User: The target is a gammaproteobacterial antibiotic biosynthesis monooxygenase, possibly one domain of it. The site spans helices, strands and loops, and the binder is a nanobody, numbered sequentially.

Target: MAVHVLLESKIKSGQADQAIAFIQQNLDNVRSFDGCSQVKVLFDEPKQTMLFDEIWNSPDHHQRYIESISKSGVMATLVGFLEAPPTVSYLYPSAL

Starting binder: EVQLVESGGGLVQAGGSLRLSCVASGITSNPIQVAWYRQPPGNERDWVATIFVDVTFAADSVKGRFTVSRDNAKNTLYLQMNSLEPEDTATYYCWDEQNRIWGQGTLVTVSS

Modelled complex:
């Protein structure tokens, strides 16, 4: 069952351009990872709120990606741009 | 059904230490974000500390005194509380961000 993963974050003041550059360098890796079918990165107008809108084949596929970027140090760098931990939602398609 | 059960609360003197545990049951994979909150008597529930994957965050009021950790093999989240102050008196709750589930809480009372 596909899962929609929404990760909402607040970027530290003055760090939006650096965060965007870092994310751009890593987008191909996430989009090509086993079980990933979508990653969209959305911002509010001042680029202080950032949303990762992702679709994965399962929660386990997403967790494998998370483990990969934790081991590589990508996760630690990404979190360094954030004021607080992300808000995380796992959402599933409905019959609607 | 995911359930969270806190334990380890009690009465402790100021300057003392206490370790809280939160055991999760009914999970199929380790949640990527879990947290501790606390509710002082007569007040709103306040954020204390979070583990996101393997990175920890803590409120300024507890930095350097409280450490959050977890043992994924035991499905258990911990809060090590050192240098306790009477202002730390509260009911402490664990929170599973993905499943949107609170534990029932464990009371910590710090006497002067």
């Amino acid at each position: 069952m596909a899962v929609h993963v929404l990760l909402e974050s607040k970027i530290k003041s003055g760090q939006a351009d650096q965060a965007i550059a870092f994310i751009q360098q890593n987008l191909d890796n996430v989009r090509s990872f086993d079980g990933c079918s979508q990653v969209k990165v959305l911002f509010d107008e001042p680029k202080q709120t950032m949303l990762f809108d992702e679709i994965w084949n399962s929660p386990d596929h997403h967790q494998r990606y998370i483990e990969s970027i934790s081991k590589s140090g990508v996760m630690a760098t990404l979190v360094g741009f954030l004021e607080a931990p992300p808000t995380v939602s796992y959402l599933y398609p409905s019959a609607l | 059904e995911v359930q969270l059960v806190e334990s380890g609360g009690g009465l402790v003197q100021a300057g003392g230490s206490l370790r809280l545990s939160c055991v999760a049951s009914g999970i199929t994979s380790n949640p990527i974000q879990v947290a501790w909150y606390r509710q002082p008597p007569g007040n709103e529930r306040d954020w204390v500390a979070t583990i996101f994957v393997d990175v920890t965050f803590a409120a300024d009021s507890v930095k350097g005194r409280f450490t959050v950790s977890r043992d994924n093999a035991k499905n258990t989240l911990y809060l090590q509380m050192n240098s306790l102050e009477p202002e730390d008196t509260a009911t402490y709750y664990c929170w599973d961000e993905q499943n949107r589930i609170w534990g029932q809480g464990t009371l910590v009372t710090v006497s002067s």

Reply: All structures and binding effects here are computed estimates that experiments would have to confirm. Each mutant is compared with the working design, the best so far.

User: In the binder's CDR2, F52 rests against target L7, M75, V79, P86 and V88, and V53 against target I66. Does F52Y with V53A weaken or strengthen the predicted association?

Reply: Weakens it greatly, leaving no reliable pose. Tyrosine may push a hydroxyl into a greasy patch, or alanine may leave a gap; either could be responsible.

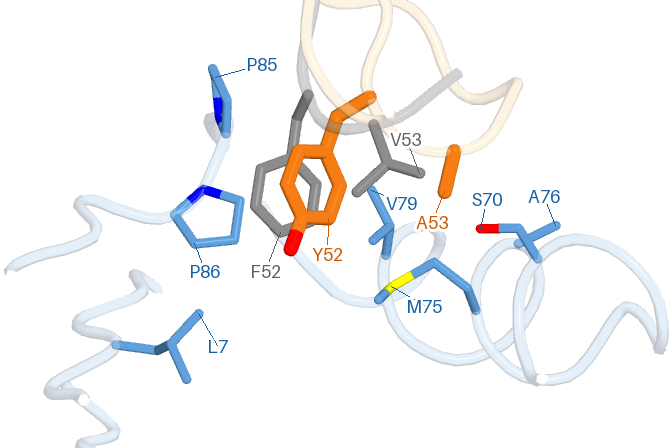
F52Y and V53A near target L7, M75 and V79, with old side chains gray, new ones orange and target residues blue. Each close-up shows one of several predicted models, with close polar atoms joined by dashes; some don't hold up in repeat predictions, and the text doesn't count them.

User: Binder V55, also in CDR2, touches target V79. Does V55W favour binding or disfavour it?

Reply: Neither, the prediction suggests. Tryptophan adds target M75 and A76, but binder D54 loses its hydrogen bond to target S70 and binder F57 leaves V79, perhaps cancelling the gain.

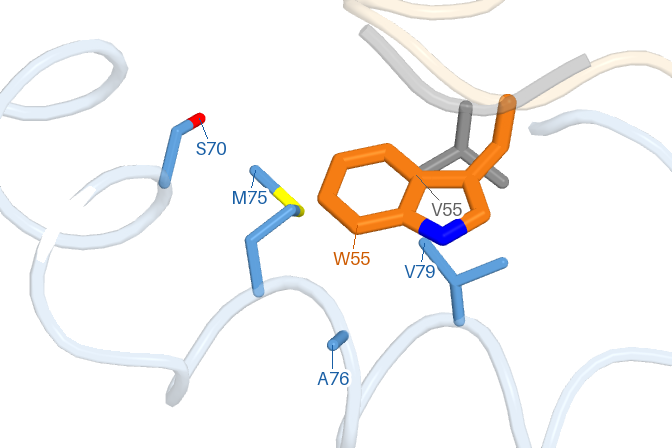
V55W beside target M75, A76 and V79.

User: CDR3's R100 hydrogen-bonds to target S89 and the V88 backbone. Is R100L a good or bad idea?

Reply: Bad idea; predicted binding drops. Leucine makes no lasting contact, and binder E97 also lets go of V88. This strand seems to want polar partners.

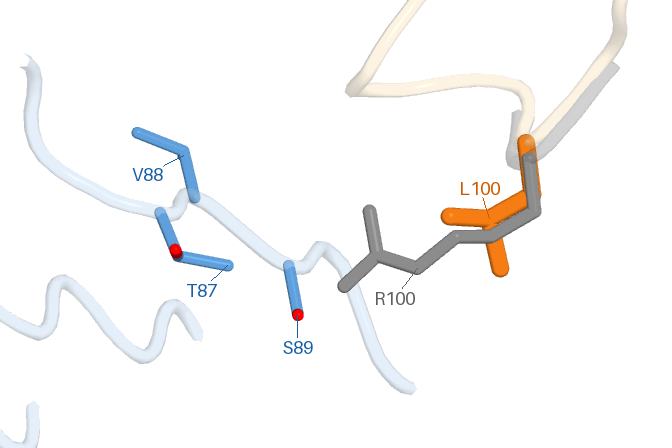
R100L near target T87, V88 and S89.

User: CDR1's Q33 hydrogen-bonds to the target's P86 backbone and touches its V88. In which direction does Q33W, paired with V55W, push binding?

Reply: Sharply downward in the prediction, with no dependable pose. V55W alone is neutral, so crowding by binder W33 is the likelier cause.

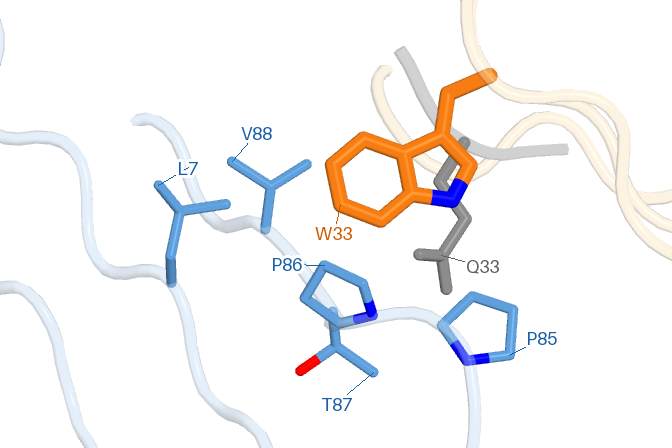
Q33W near target P85, P86 and V88.

User: CDR1's I32 touches target V88, and CDR2's F57 covers target V79, A84 and P85. Do I32Y and F57Y together weaken or strengthen the association?

Reply: They are predicted to weaken it. Binder Y32 gains hydrogen bonds to target H62, Q63 and Y90, but binder Y57 loses A84, and binder Q33 and E97 slip off V88. Those losses may outweigh the new bonds.

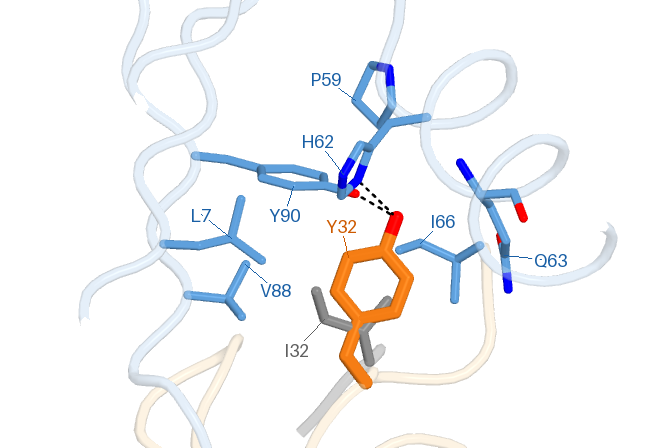
I32Y among target H62, Q63, V88 and Y90.

User: Does F57N, replacing that ring over target V79, A84 and P85, favour binding?

Reply: It disfavours modelled binding. Asparagine keeps only P85, and is probably too small and polar for this nonpolar surface.

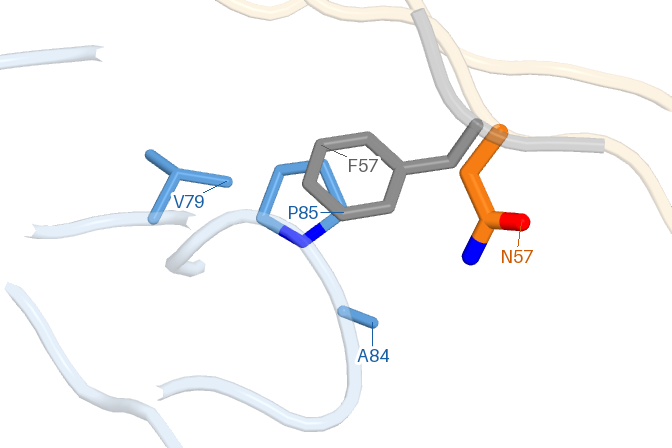
F57N beside target V79, A84 and P85.

User: In CDR1, S29 grazes target Q63 and N30 makes a backbone hydrogen bond with it. S29R and N30G, plus F57P at that same ring: good idea or bad?

Reply: Bad idea; expected affinity falls. Binder R29 forms salt bridges with target D60 and E67 but sits near the target's like-charged R64. Glycine loses the hydrogen bond and proline keeps only P85, so the blame cannot be assigned.

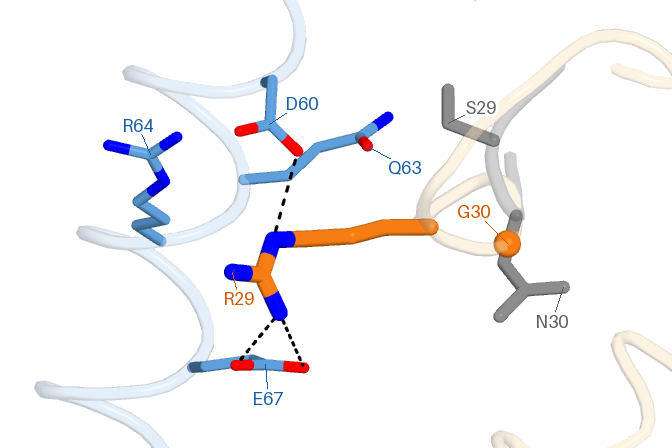
S29R and N30G near target D60, Q63, R64 and E67.

User: CDR1's P31 has no stable contact, I32 touches target V88, and CDR3's Q98 touches target Y90. Which way do P31I, I32L and Q98V push binding?

Reply: Upward, as modelled, and this becomes the working design. Binder L32 reaches target I66 as well as V88, binder V98 touches V88 and Y90, and binder I31 stays clear. Broader nonpolar packing may help, though no single change can take the credit.

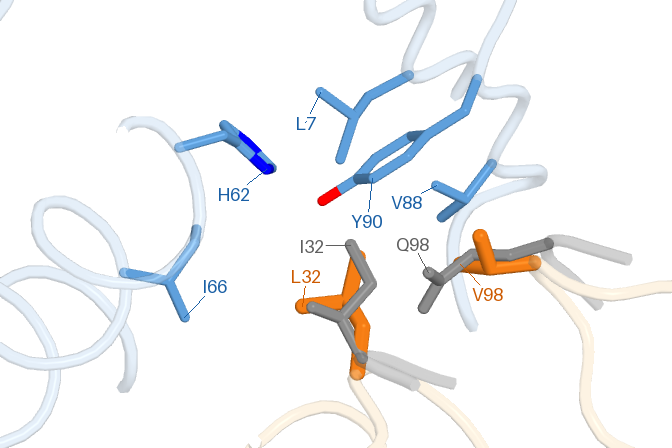
I32L and Q98V around target I66, V88 and Y90.

User: Binder Q33 still bonds to the target's P86 backbone, while CDR3's N99 has no regular partner. Does Q33S with N99H weaken or strengthen the association?

Reply: Strengthens it in the prediction, so both are carried forward. Serine only brushes target V88, and histidine finds no partner. Binder E97 gains target T87, while binder R100 loses its V88 backbone bond. These contacts don't readily explain the improvement.

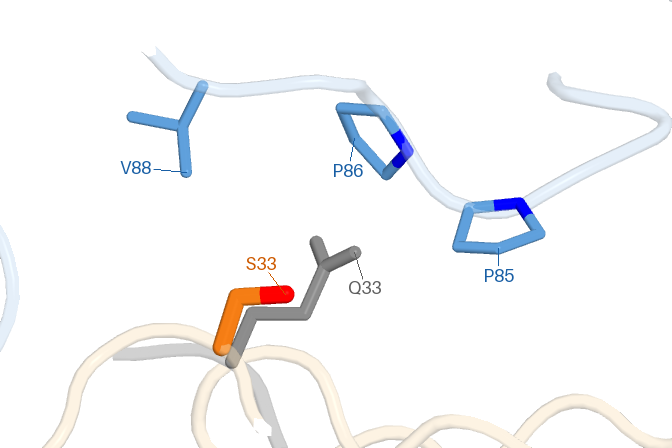
Q33S near target P85, P86 and V88.

User: Binder S29 only skims target Q63. Does S29L favour binding or disfavour it?

Reply: It favours predicted binding and joins the working design. Leucine makes no lasting contact itself, but binder I31 now meets target Q63 and I66, and binder L32 meets target H62. CDR1 may settle better against the helix.

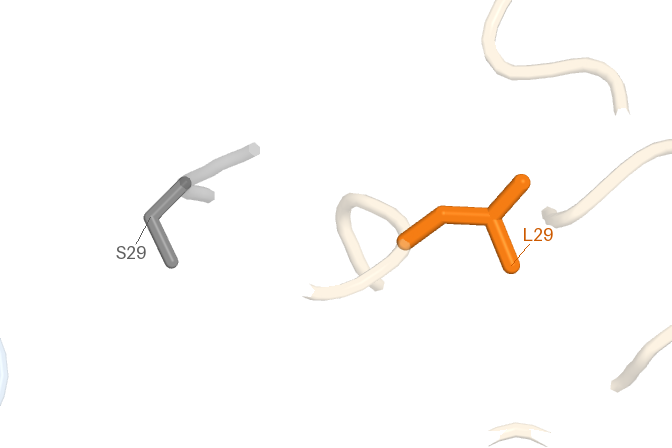
S29L, with the old binder laid onto the new pose and no target residue close enough to draw.

User: Binder L32 now touches target H62, I66, V88 and Y90, and F57 still covers target V79, A84 and P85. Are L32Q and F57W a good idea?

Reply: No, computed binding drops. Glutamine hydrogen-bonds to Y90 but loses H62, and tryptophan adds target P86. Meanwhile binder F52 leaves target L7 and binder V53 leaves I66, suggesting the pair disturbs neighbouring packing.

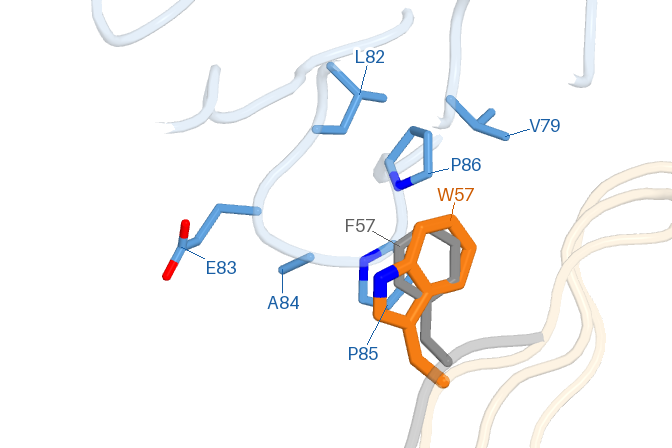
F57W beside target V79, A84, P85 and P86.

User: Binder V53 lies against target I66 and M75; CDR3's E97 touches target T87 and hydrogen-bonds to the V88 backbone. Where do V53L and E97V push binding?

Reply: Far downward, by prediction. Leucine keeps its partners and adds target S70, but valine hardly reaches V88, and binder R100 loses target S89. Losing the strand's hydrogen bonds is a plausible cause, though neither change is isolated.

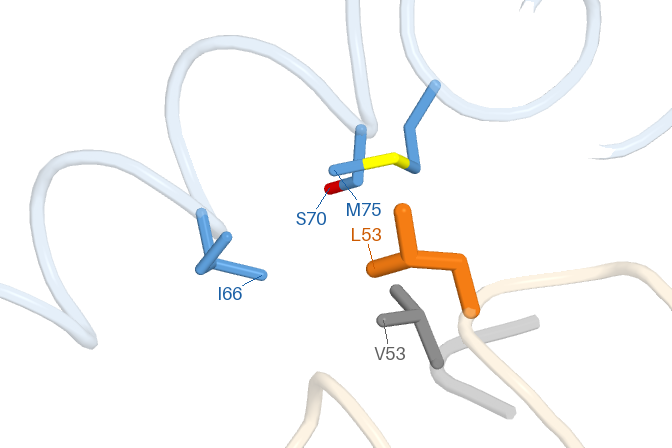
V53L beside target I66, S70 and M75.

User: CDR1's V34 has no steady hold on the target. Does V34L weaken or strengthen the association?

Reply: It is predicted to do neither, probably because leucine also stays off the target. The working design stands.

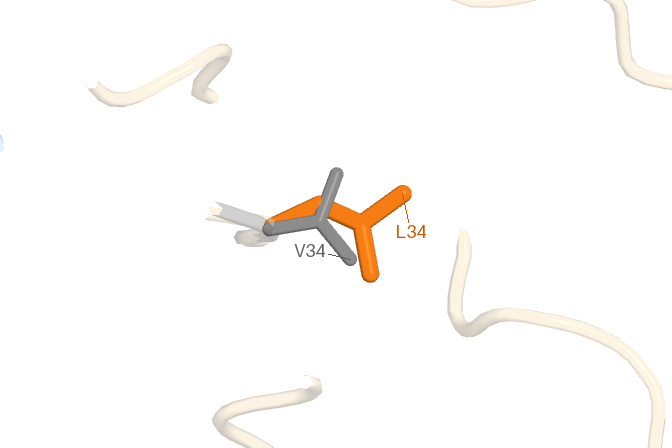
V34L, with no target residue close enough to draw.

User: Does F57P alone, replacing the ring on target V79, A84 and P85, favour binding?

Reply: It disfavours predicted binding. Proline retains only P85, which binder W47 now loses, and binder L32 leaves target H62 and Y90. The ring may help seat the wider interface.

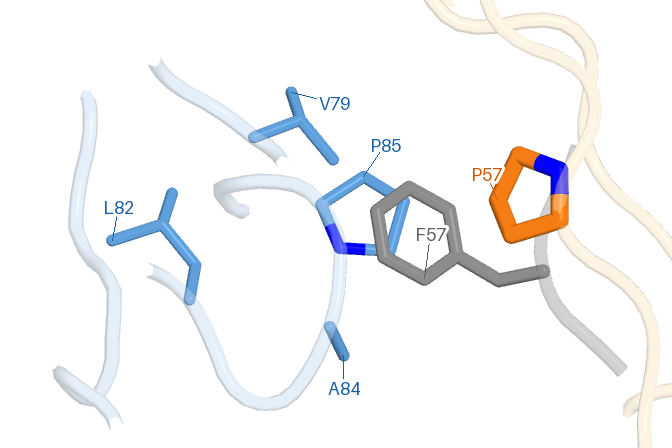
F57P near target V79, A84 and P85.

User: CDR2's A58 makes no consistent target contact. A58Y: good idea or bad?

Reply: Neither, really; modelled binding holds steady, and alanine stays. Tyrosine finds no partner either, and binder L32 losing target Y90 seems to cost little.

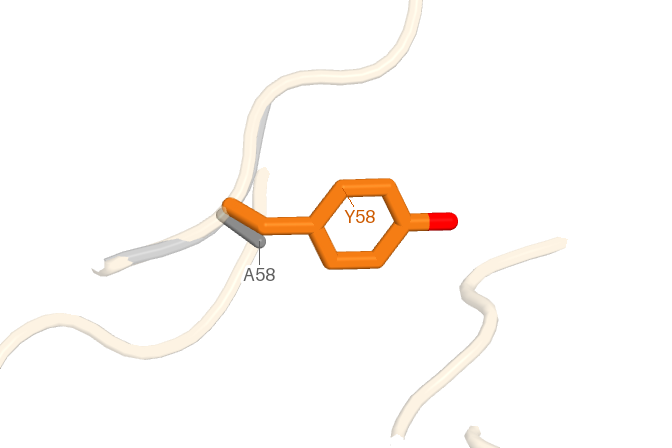
A58Y, with no target residue near enough to show.

User: Binder L32 nestles among target H62, I66, V88 and Y90. In which direction does L32I push binding?

Reply: Nowhere; the prediction stays about level, and leucine is kept. Isoleucine holds all but H62, while binder F52 loses V88. Either aliphatic shape appears to fit.

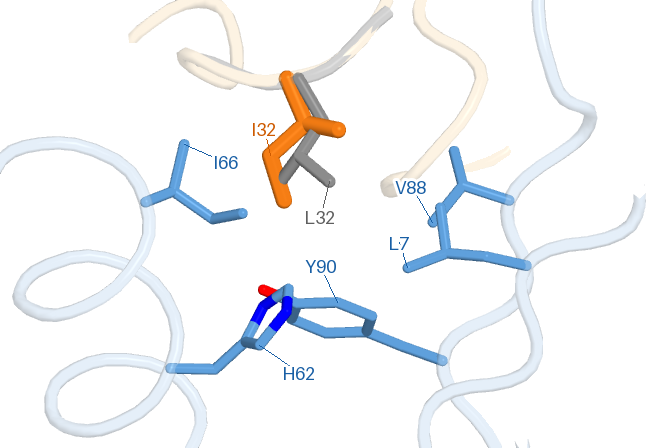
L32I among target H62, I66, V88 and Y90.

User: Which design is best overall?

Reply: The one carrying S29L, P31I, I32L, Q33S, Q98V and N99H. Its predicted binding is far better than the start's, with a confidently modelled interface.

Final binder: EVQLVESGGGLVQAGGSLRLSCVASGITLNILSVAWYRQPPGNERDWVATIFVDVTFAADSVKGRFTVSRDNAKNTLYLQMNSLEPEDTATYYCWDEVHRIWGQGTLVTVSS

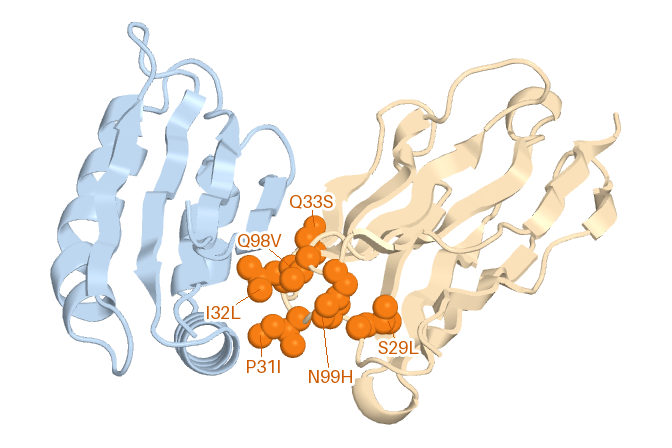
The whole final complex, with the target pale blue, the binder pale orange and changed side chains as orange spheres.

User: What does this target want from a binder?

Reply: The predictions favour a nonpolar core with polar edges. Binder F52 covers target L7, M75, V79, P86 and V88, flanked by valines at binder 53 and 55. Phenylalanine is preferred at binder 57, over target V79, A84 and P85, with binder W47 and T50 also on P85.

They also favour leucine or isoleucine at binder 32, between target I66 and Y90, and leucine at binder 29, apparently acting indirectly. Binder I31, S33, V98 and H99 belong to the best design, but their individual contributions are unresolved. For hydrogen bonds, keep binder E97 on the target's V88 backbone, R100 on target S89 and D54 on target S70.

The predictions argue against small residues at binder 57, probably against bulk at 33, and against nonpolar replacements at 100 and probably 97. Enlarging binder 34, 55 or 58 brings no predicted gain, and extra contacts at one position can come with losses elsewhere.